The target was a GNAT acetyltransferase domain-containing protein from Brevibacterium: MSISLSRLDPNGADRSGLIEFFTGNDFPFHVRPAPWTADKVVEMIGTGAFCNDDNDSFWIFDDDLGVVGYVRIEDLNDDTPMFDLRLSTEFRGRGLGVACLSAVTDHVFETKDVKRFEGHTRADNIAMRSVFLRAGWSKEAHYRRSWPVAGHTPQDSVAYAILREEWESGVSVDVNWHDFP

The starting design was a 74-residue minibinder: MKGVTDYEIDEEKKEVKFRFNGRKYVITFDDNEIYFNGRQIEFPYNSKLKFTRKSAEYVVKQVVKNLRKIQSDL

Backbone model:
């Protein structure tokens, strides 16, 4: 398994692939969990949502399987970028998540002058939370009922991060959630 | 702080108010807990996080990143 990133050309070569990806896959833990409409994807392409001065988006390739997912690196004008990582439905539950997040993390620290890389997910997205921990990220926040779910009570969200020094050393520093004065 | 306006800190009330994307938000420090618009937030150090201008800025920055993530997921 060898994971690589290929930068999107949303208005050109990747327009139809983006439409197919977001209309053909189920993303249950996002604010809009149903598959997107083609019109929604076209709208996002037209506004530059995938690639602009604050966001940079990529296909995630596996040498054997082809395109397995998508990532948007977000908040590039902040000292700590974030991301939106999505695996195609058929490639979930196969142990690809850690390799994908690790490849994205490598890309960020190799190409951006940042000290931290951060991710947020719904608290009930157990699969993504396991990926964070196995990739050496640490939980840094829990927000109660911050994540809207249309027609339902909002869900909790959680934040994880990895430090450049942890990425360089390969050693995670534990966060003490219960330390006292 | 990216996207934050009308930032007001009240040291006596241990309260920070700000506006982000047209909406008003409030963060309140209790000695043991931190609240964002009346909902508790947990950070690794927040059970003992004393209210200061610096700690208030840190919490506002973290909350705003969470808001940006949620808004970008649309």

The binder's fifth strand ran alongside target residues E140 to R145, and the following loop reached target V175 and W177. Its helix crossed target H120 and Y143 and met an acidic patch formed by target E74, D75, D78 and D79. All structures and binding effects described here were computed, not measured at the bench.

## Round 1: E42H/K61D/Q62Y

With E42H/K61D/Q62Y, predicted binding worsened sharply, and no reliable pose emerged. Binder E42, on the strand, had paired backbones with target H142. On the helix, K61 had formed a salt bridge with target D79, and Q62 a backbone hydrogen bond to target Y143. Aspartate facing D79 plausibly turned attraction into repulsion, but the three effects could not be separated.

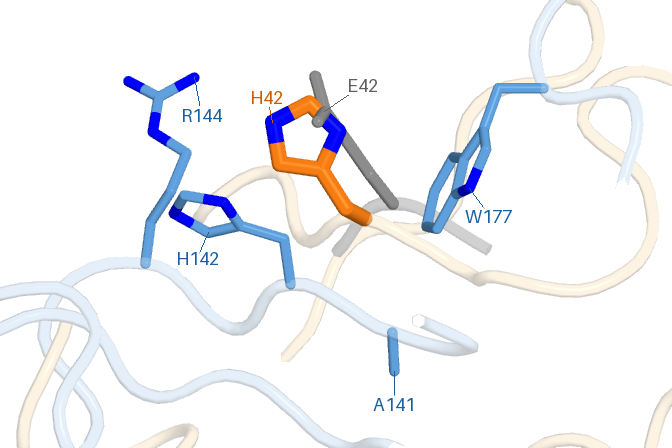
E42H laid onto the earlier pose near target H142 and R144, with the old side chain gray, the new one orange and target residues blue. The close-ups each come from a single predicted structure, whose polar contacts are dashed; some don't hold up in repeat predictions, and the text doesn't count them.

## Round 2: N66D

N66D modified the helix, and predicted affinity fell steeply, with no convincing pose. The asparagine had hydrogen-bonded to target H120 and S157 and packed against H120 and Y143. Aspartate is nearly the same shape, so the likely cost was placing a charge in a sheltered spot.

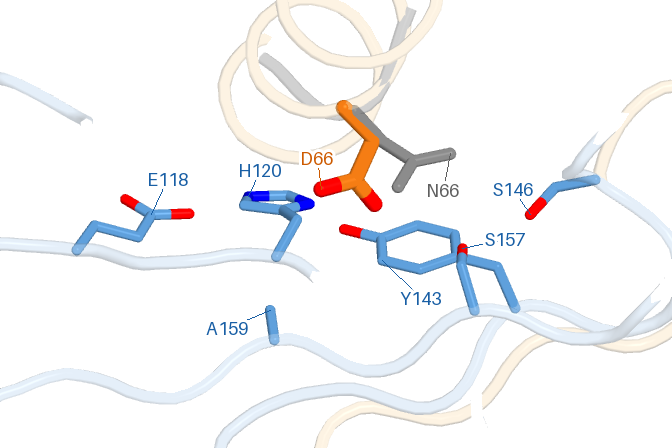
N66D laid onto the earlier pose, among target H120, Y143 and S157.

## Round 3: S72P

For S72P, computed binding strength was far below that of the parent sequence. Binder S72, late in the helix, had made a backbone hydrogen bond to target R72. Proline lacks an amide hydrogen and distorts helices, which may explain why the variant could not be placed with confidence.

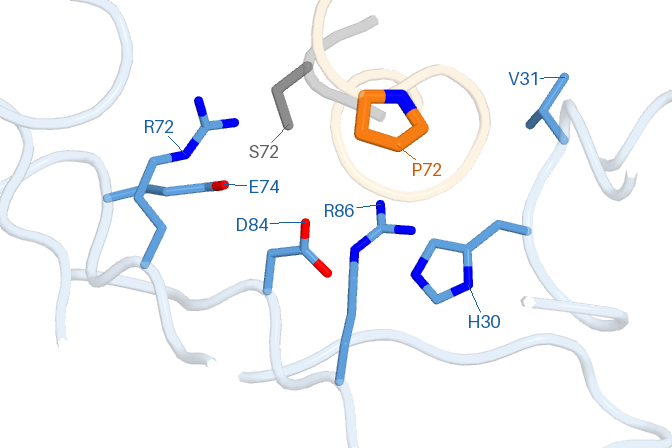
S72P near target R72 and E74.

## Round 4: P44V

The P44V mutant showed enhanced binding in the model and became the parent sequence. Just beyond the strand, proline had rested against target E140, V175 and W177. Valine kept those contacts and added a backbone hydrogen bond with E140. The gain probably came from supplying the amide hydrogen that proline lacks, extending the strand pairing.

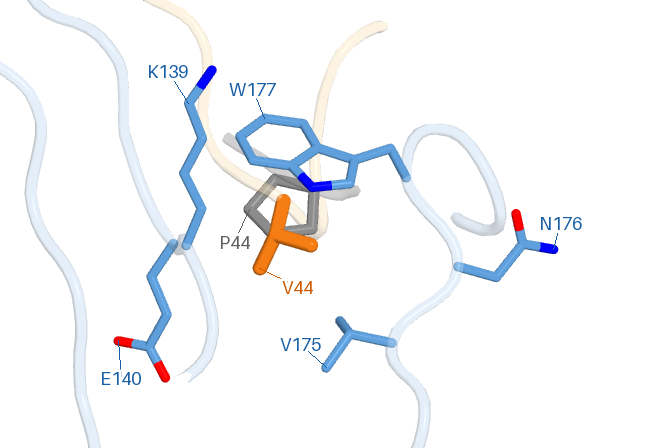
P44V beside target E140, V175 and W177.

## Round 5: F43L

With F43L, predicted binding stayed about steady, and the replacement was not kept. The strand's phenylalanine had touched target A141 and Y143, whereas leucine reached only A141. A smaller hydrophobic side chain apparently sufficed.

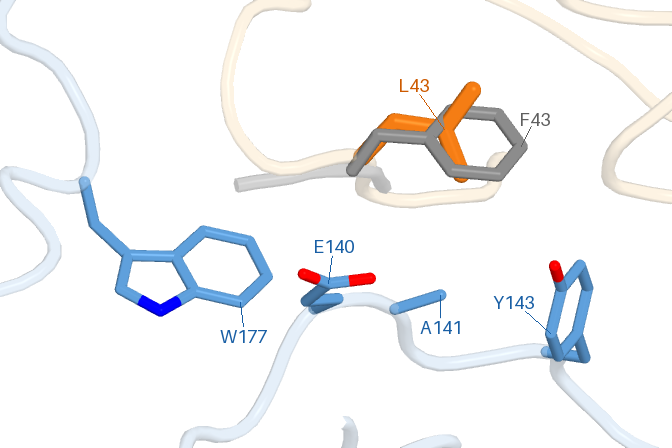
F43L near target A141 and Y143.

## Round 6: N46Y/K65Y/D73S

When N46Y/K65Y/D73S was introduced, expected affinity dropped heavily and no dependable pose remained. Binder N46, in the loop, had only grazed target F180, but the two helix residues had been well connected. K65 had formed salt bridges with target D75 and D78, hydrogen-bonded to the backbone of T80 and packed against M82 and E118. D73 had formed a salt bridge with target R86 and hydrogen bonds to H30 and the V31 backbone, though it lay near the like-charged D84. Losing these charge pairs was a plausible cause, with no single replacement isolated.

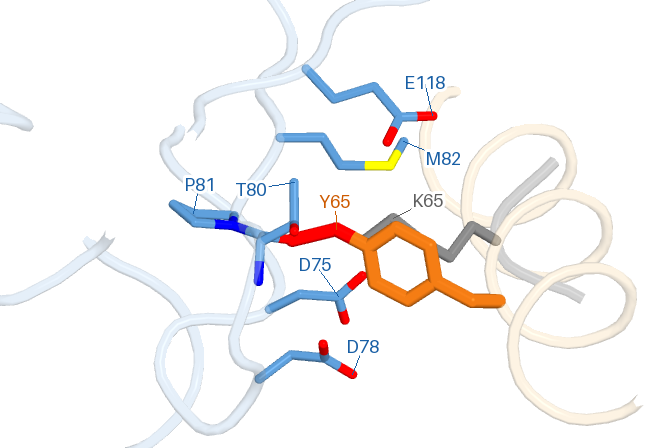
K65Y among target D75, D78, T80, M82 and E118.

## Round 7: E42Y/Y45G/N66L

The E42Y/Y45G/N66L variant was predicted to bind more strongly than the parent sequence, and replaced it. Binder Y42 kept the backbone pairing with target H142 and added packing against H142 and R144, both good partners for an aromatic ring. In the loop, Y45 had brushed target E140 and D179, and glycine merely brushed W177.

On the helix, L66 gave up hydrogen bonds to target H120, S146 and S157, but still packed against H120 and Y143 and now reached W147. Binder Q62 lost its bond to target Y143. The added packing may have outweighed the lost bonds, though credit belonged to the set as a whole.

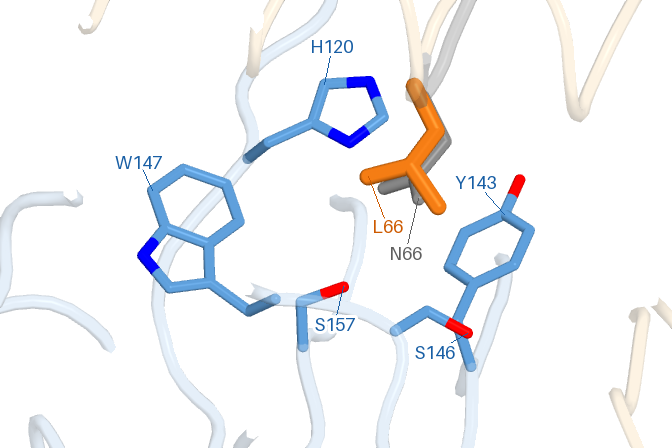
N66L among target H120, Y143, S146, W147 and S157.

## Round 8: V63F

In the V63F mutant, modelled binding was greatly diminished, with no trustworthy pose. This helix valine had made only marginal contact with target Y143, so lost contacts explained little. The larger ring may have crowded the interface or the binder's own core.

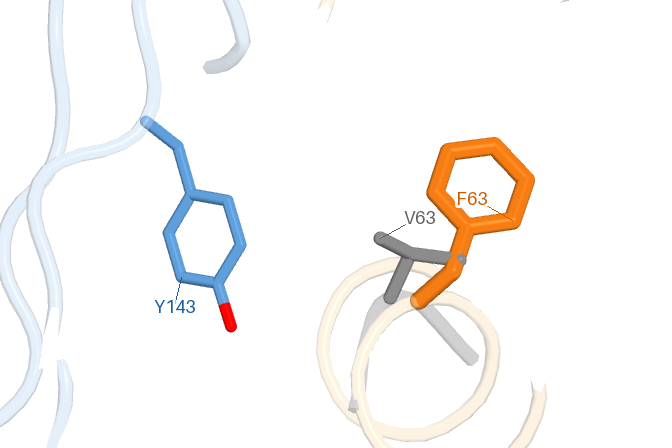
V63F beside target Y143.

## Round 9: I41V/F43D/K65R

With I41V/F43D/K65R, the binding prediction worsened greatly and gave no clear pose. Valine shortened the strand side chain lying on target Y143, while arginine kept the charge facing target D75 and D78 but changed its shape. F43D put a carboxylate where a ring had covered target A141 and Y143. That was the harshest change chemically, but it was never tested alone.

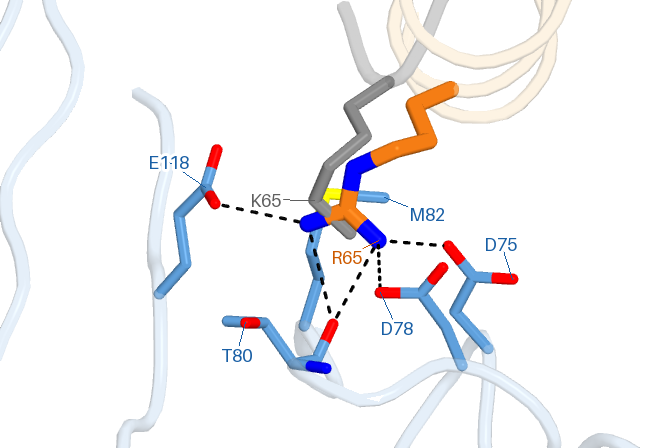
K65R near target D75, D78, M82 and E118.

## Round 10: L66V

L66V altered the helix, and computed affinity fell a long way, leaving the pose unresolved. Leucine had packed against target H120, Y143 and W147. Valine is shorter, branches close to the backbone and suits helices less well, so it probably could not fill the same space.

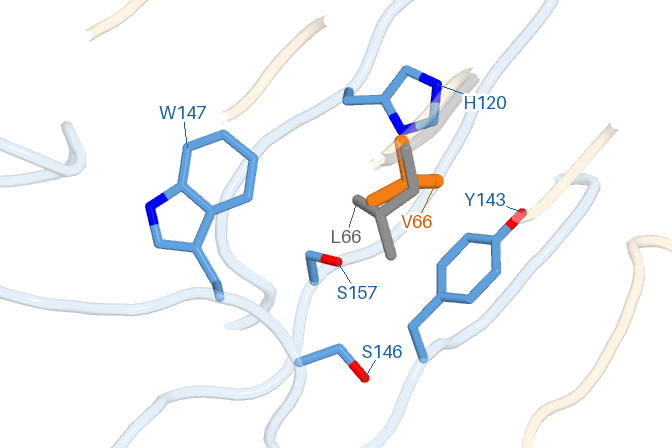
L66V laid onto the earlier pose, near target H120, Y143 and W147.

## Round 11: R39N

Predicted binding strength for R39N was higher than for the parent sequence, and the replacement was carried forward. On the strand, arginine had packed against target R144 and R145 and hydrogen-bonded to the R145 backbone. Asparagine kept only the packing, and the salt bridge from binder K61 to target D79 also disappeared. The contacts therefore did not explain the gain, though removing a positive charge beside two arginines may have eased repulsion.

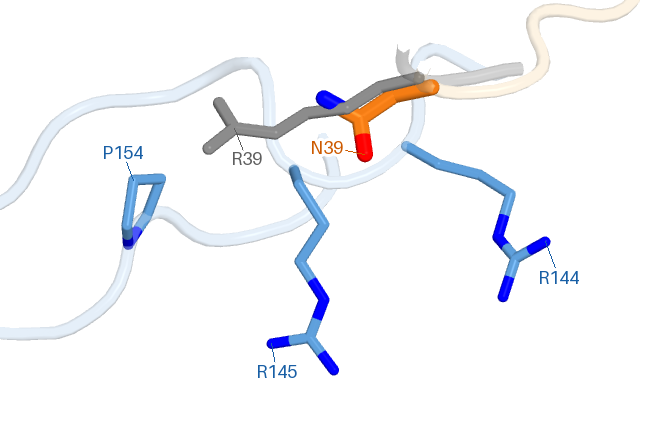
R39N beside target R144 and R145.

## Round 12: L66R

The L66R mutant had severely diminished predicted binding and no credible pose. In this parent sequence, leucine had sat against target H120 and Y143. Arginine brought both length and charge, and the outcomes so far suggested a snug site for a neutral side chain of roughly leucine's or asparagine's shape.

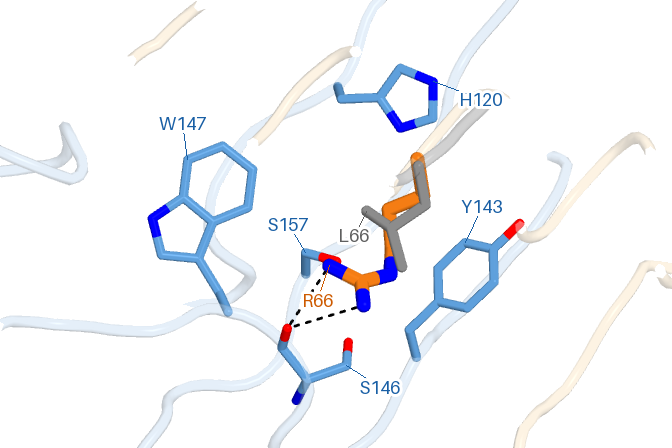
L66R near target H120, Y143 and W147.

## Round 13: I41G

With I41G, modelled binding worsened drastically, and the binder found no well-defined position. The isoleucine had packed against target Y143 from the middle of the pairing strand. Glycine removed that hydrophobic surface and probably loosened the strand as well.

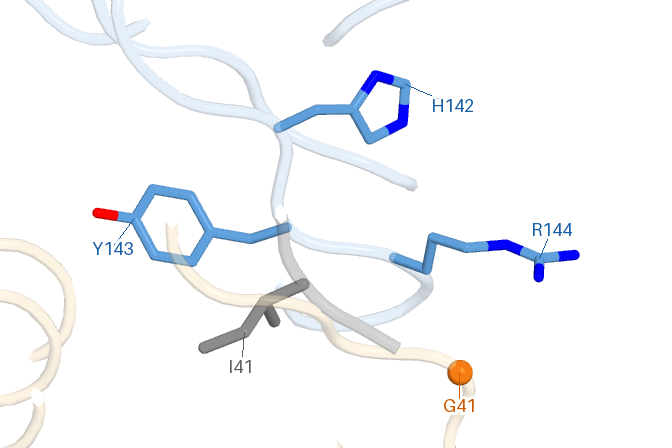
I41G laid onto the earlier pose, beside target H142, Y143 and R144.

## Round 14: V44H

When V44H was made, expected affinity fell, and valine was retained. Histidine preserved the backbone bond with target E140 and the packing on E140 and V175, but lost W177. Both proline and valine had reached that tryptophan, suggesting that a compact nonpolar side chain fitted this loop position better.

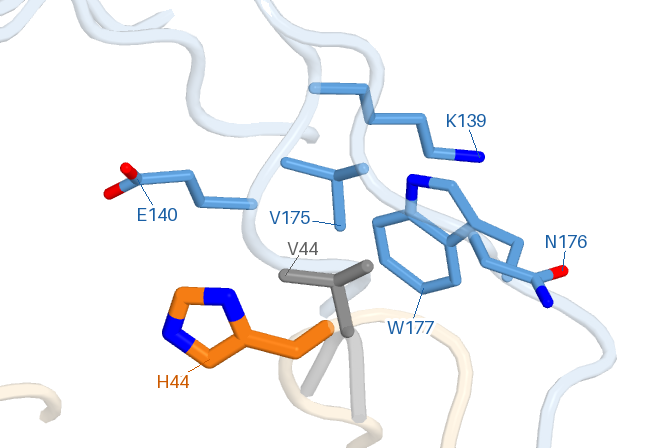
V44H near target E140, V175 and W177.

## Round 15: S72G

Computed binding strength for S72G was about level with the parent sequence, which stayed unchanged. Glycine lost the serine's hydrogen bond to target E74 but kept the backbone bond to target R72. Taken with the proline result, this implied that the backbone mattered more here than the hydroxyl.

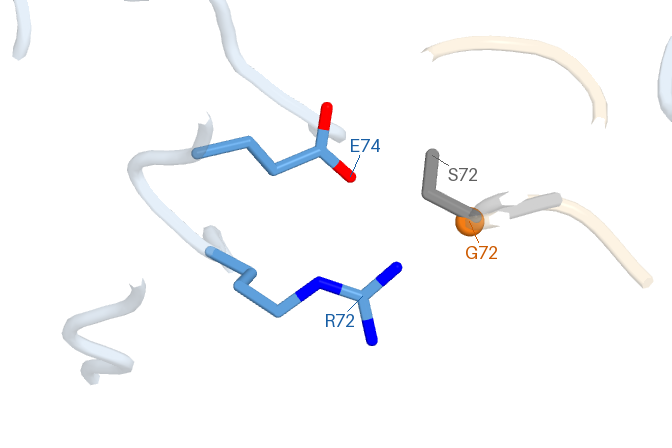
S72G beside target R72 and E74.

## Round 16: N46Q

The N46Q mutant showed enhanced predicted binding and was kept. In this parent sequence, the loop asparagine had no persistent target contact, whereas glutamine, one methylene longer, packed against target F180. Binder N32 also gained contact with target P181, and binder S47 a hydrogen bond to the backbone of target D179. The extra reach may have helped settle the target's C-terminal tail against the binder.

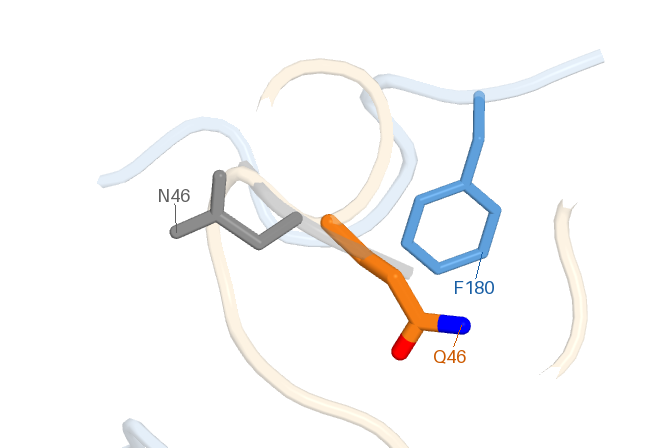
N46Q beside target F180.

## What the target wants

The best design carried R39N/E42Y/P44V/Y45G/N46Q/N66L and was predicted to bind far better than the start, with a confidently modelled interface: MKGVTDYEIDEEKKEVKFRFNGRKYVITFDDNEIYFNGNQIYFVGQSKLKFTRKSAEYVVKQVVKLLRKIQSDL

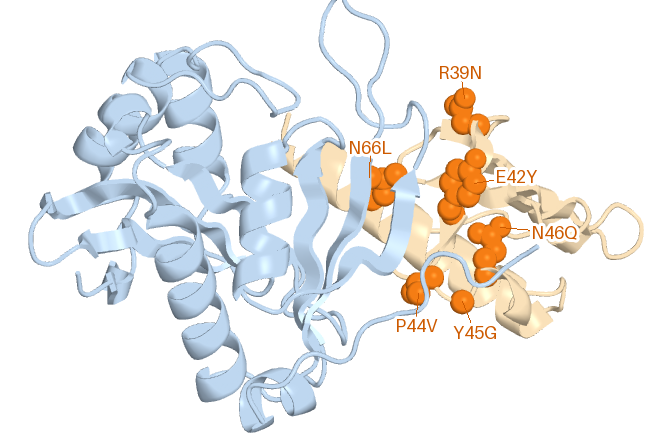
The final complex, with the target pale blue, the binder pale orange and side chains differing from the start as orange spheres.

The predictions favored a binder strand paired through positions 40, 42 and 44 with target R144, H142 and E140. Along it, they preferred neutral asparagine to arginine at 39, isoleucine at 41, phenylalanine or leucine at 43, and a compact nonpolar residue with a free backbone amide at 44. Glutamine at 46 extended the interface to the target's tail. Tyrosine at 42 added packing, though its benefit was seen only in combination.

On the binder's helix, the predictions favored leucine or asparagine at 66, against target H120 and Y143. The final model placed binder K61, K65, R68 and K69 against the acidic patch and binder D73 against target R86, although none of these charges was tested singly. The clearest things to avoid were a charge or valine at 66, glycine at 41, a bulky ring at 63, proline at 72 and, less severely, histidine at 44.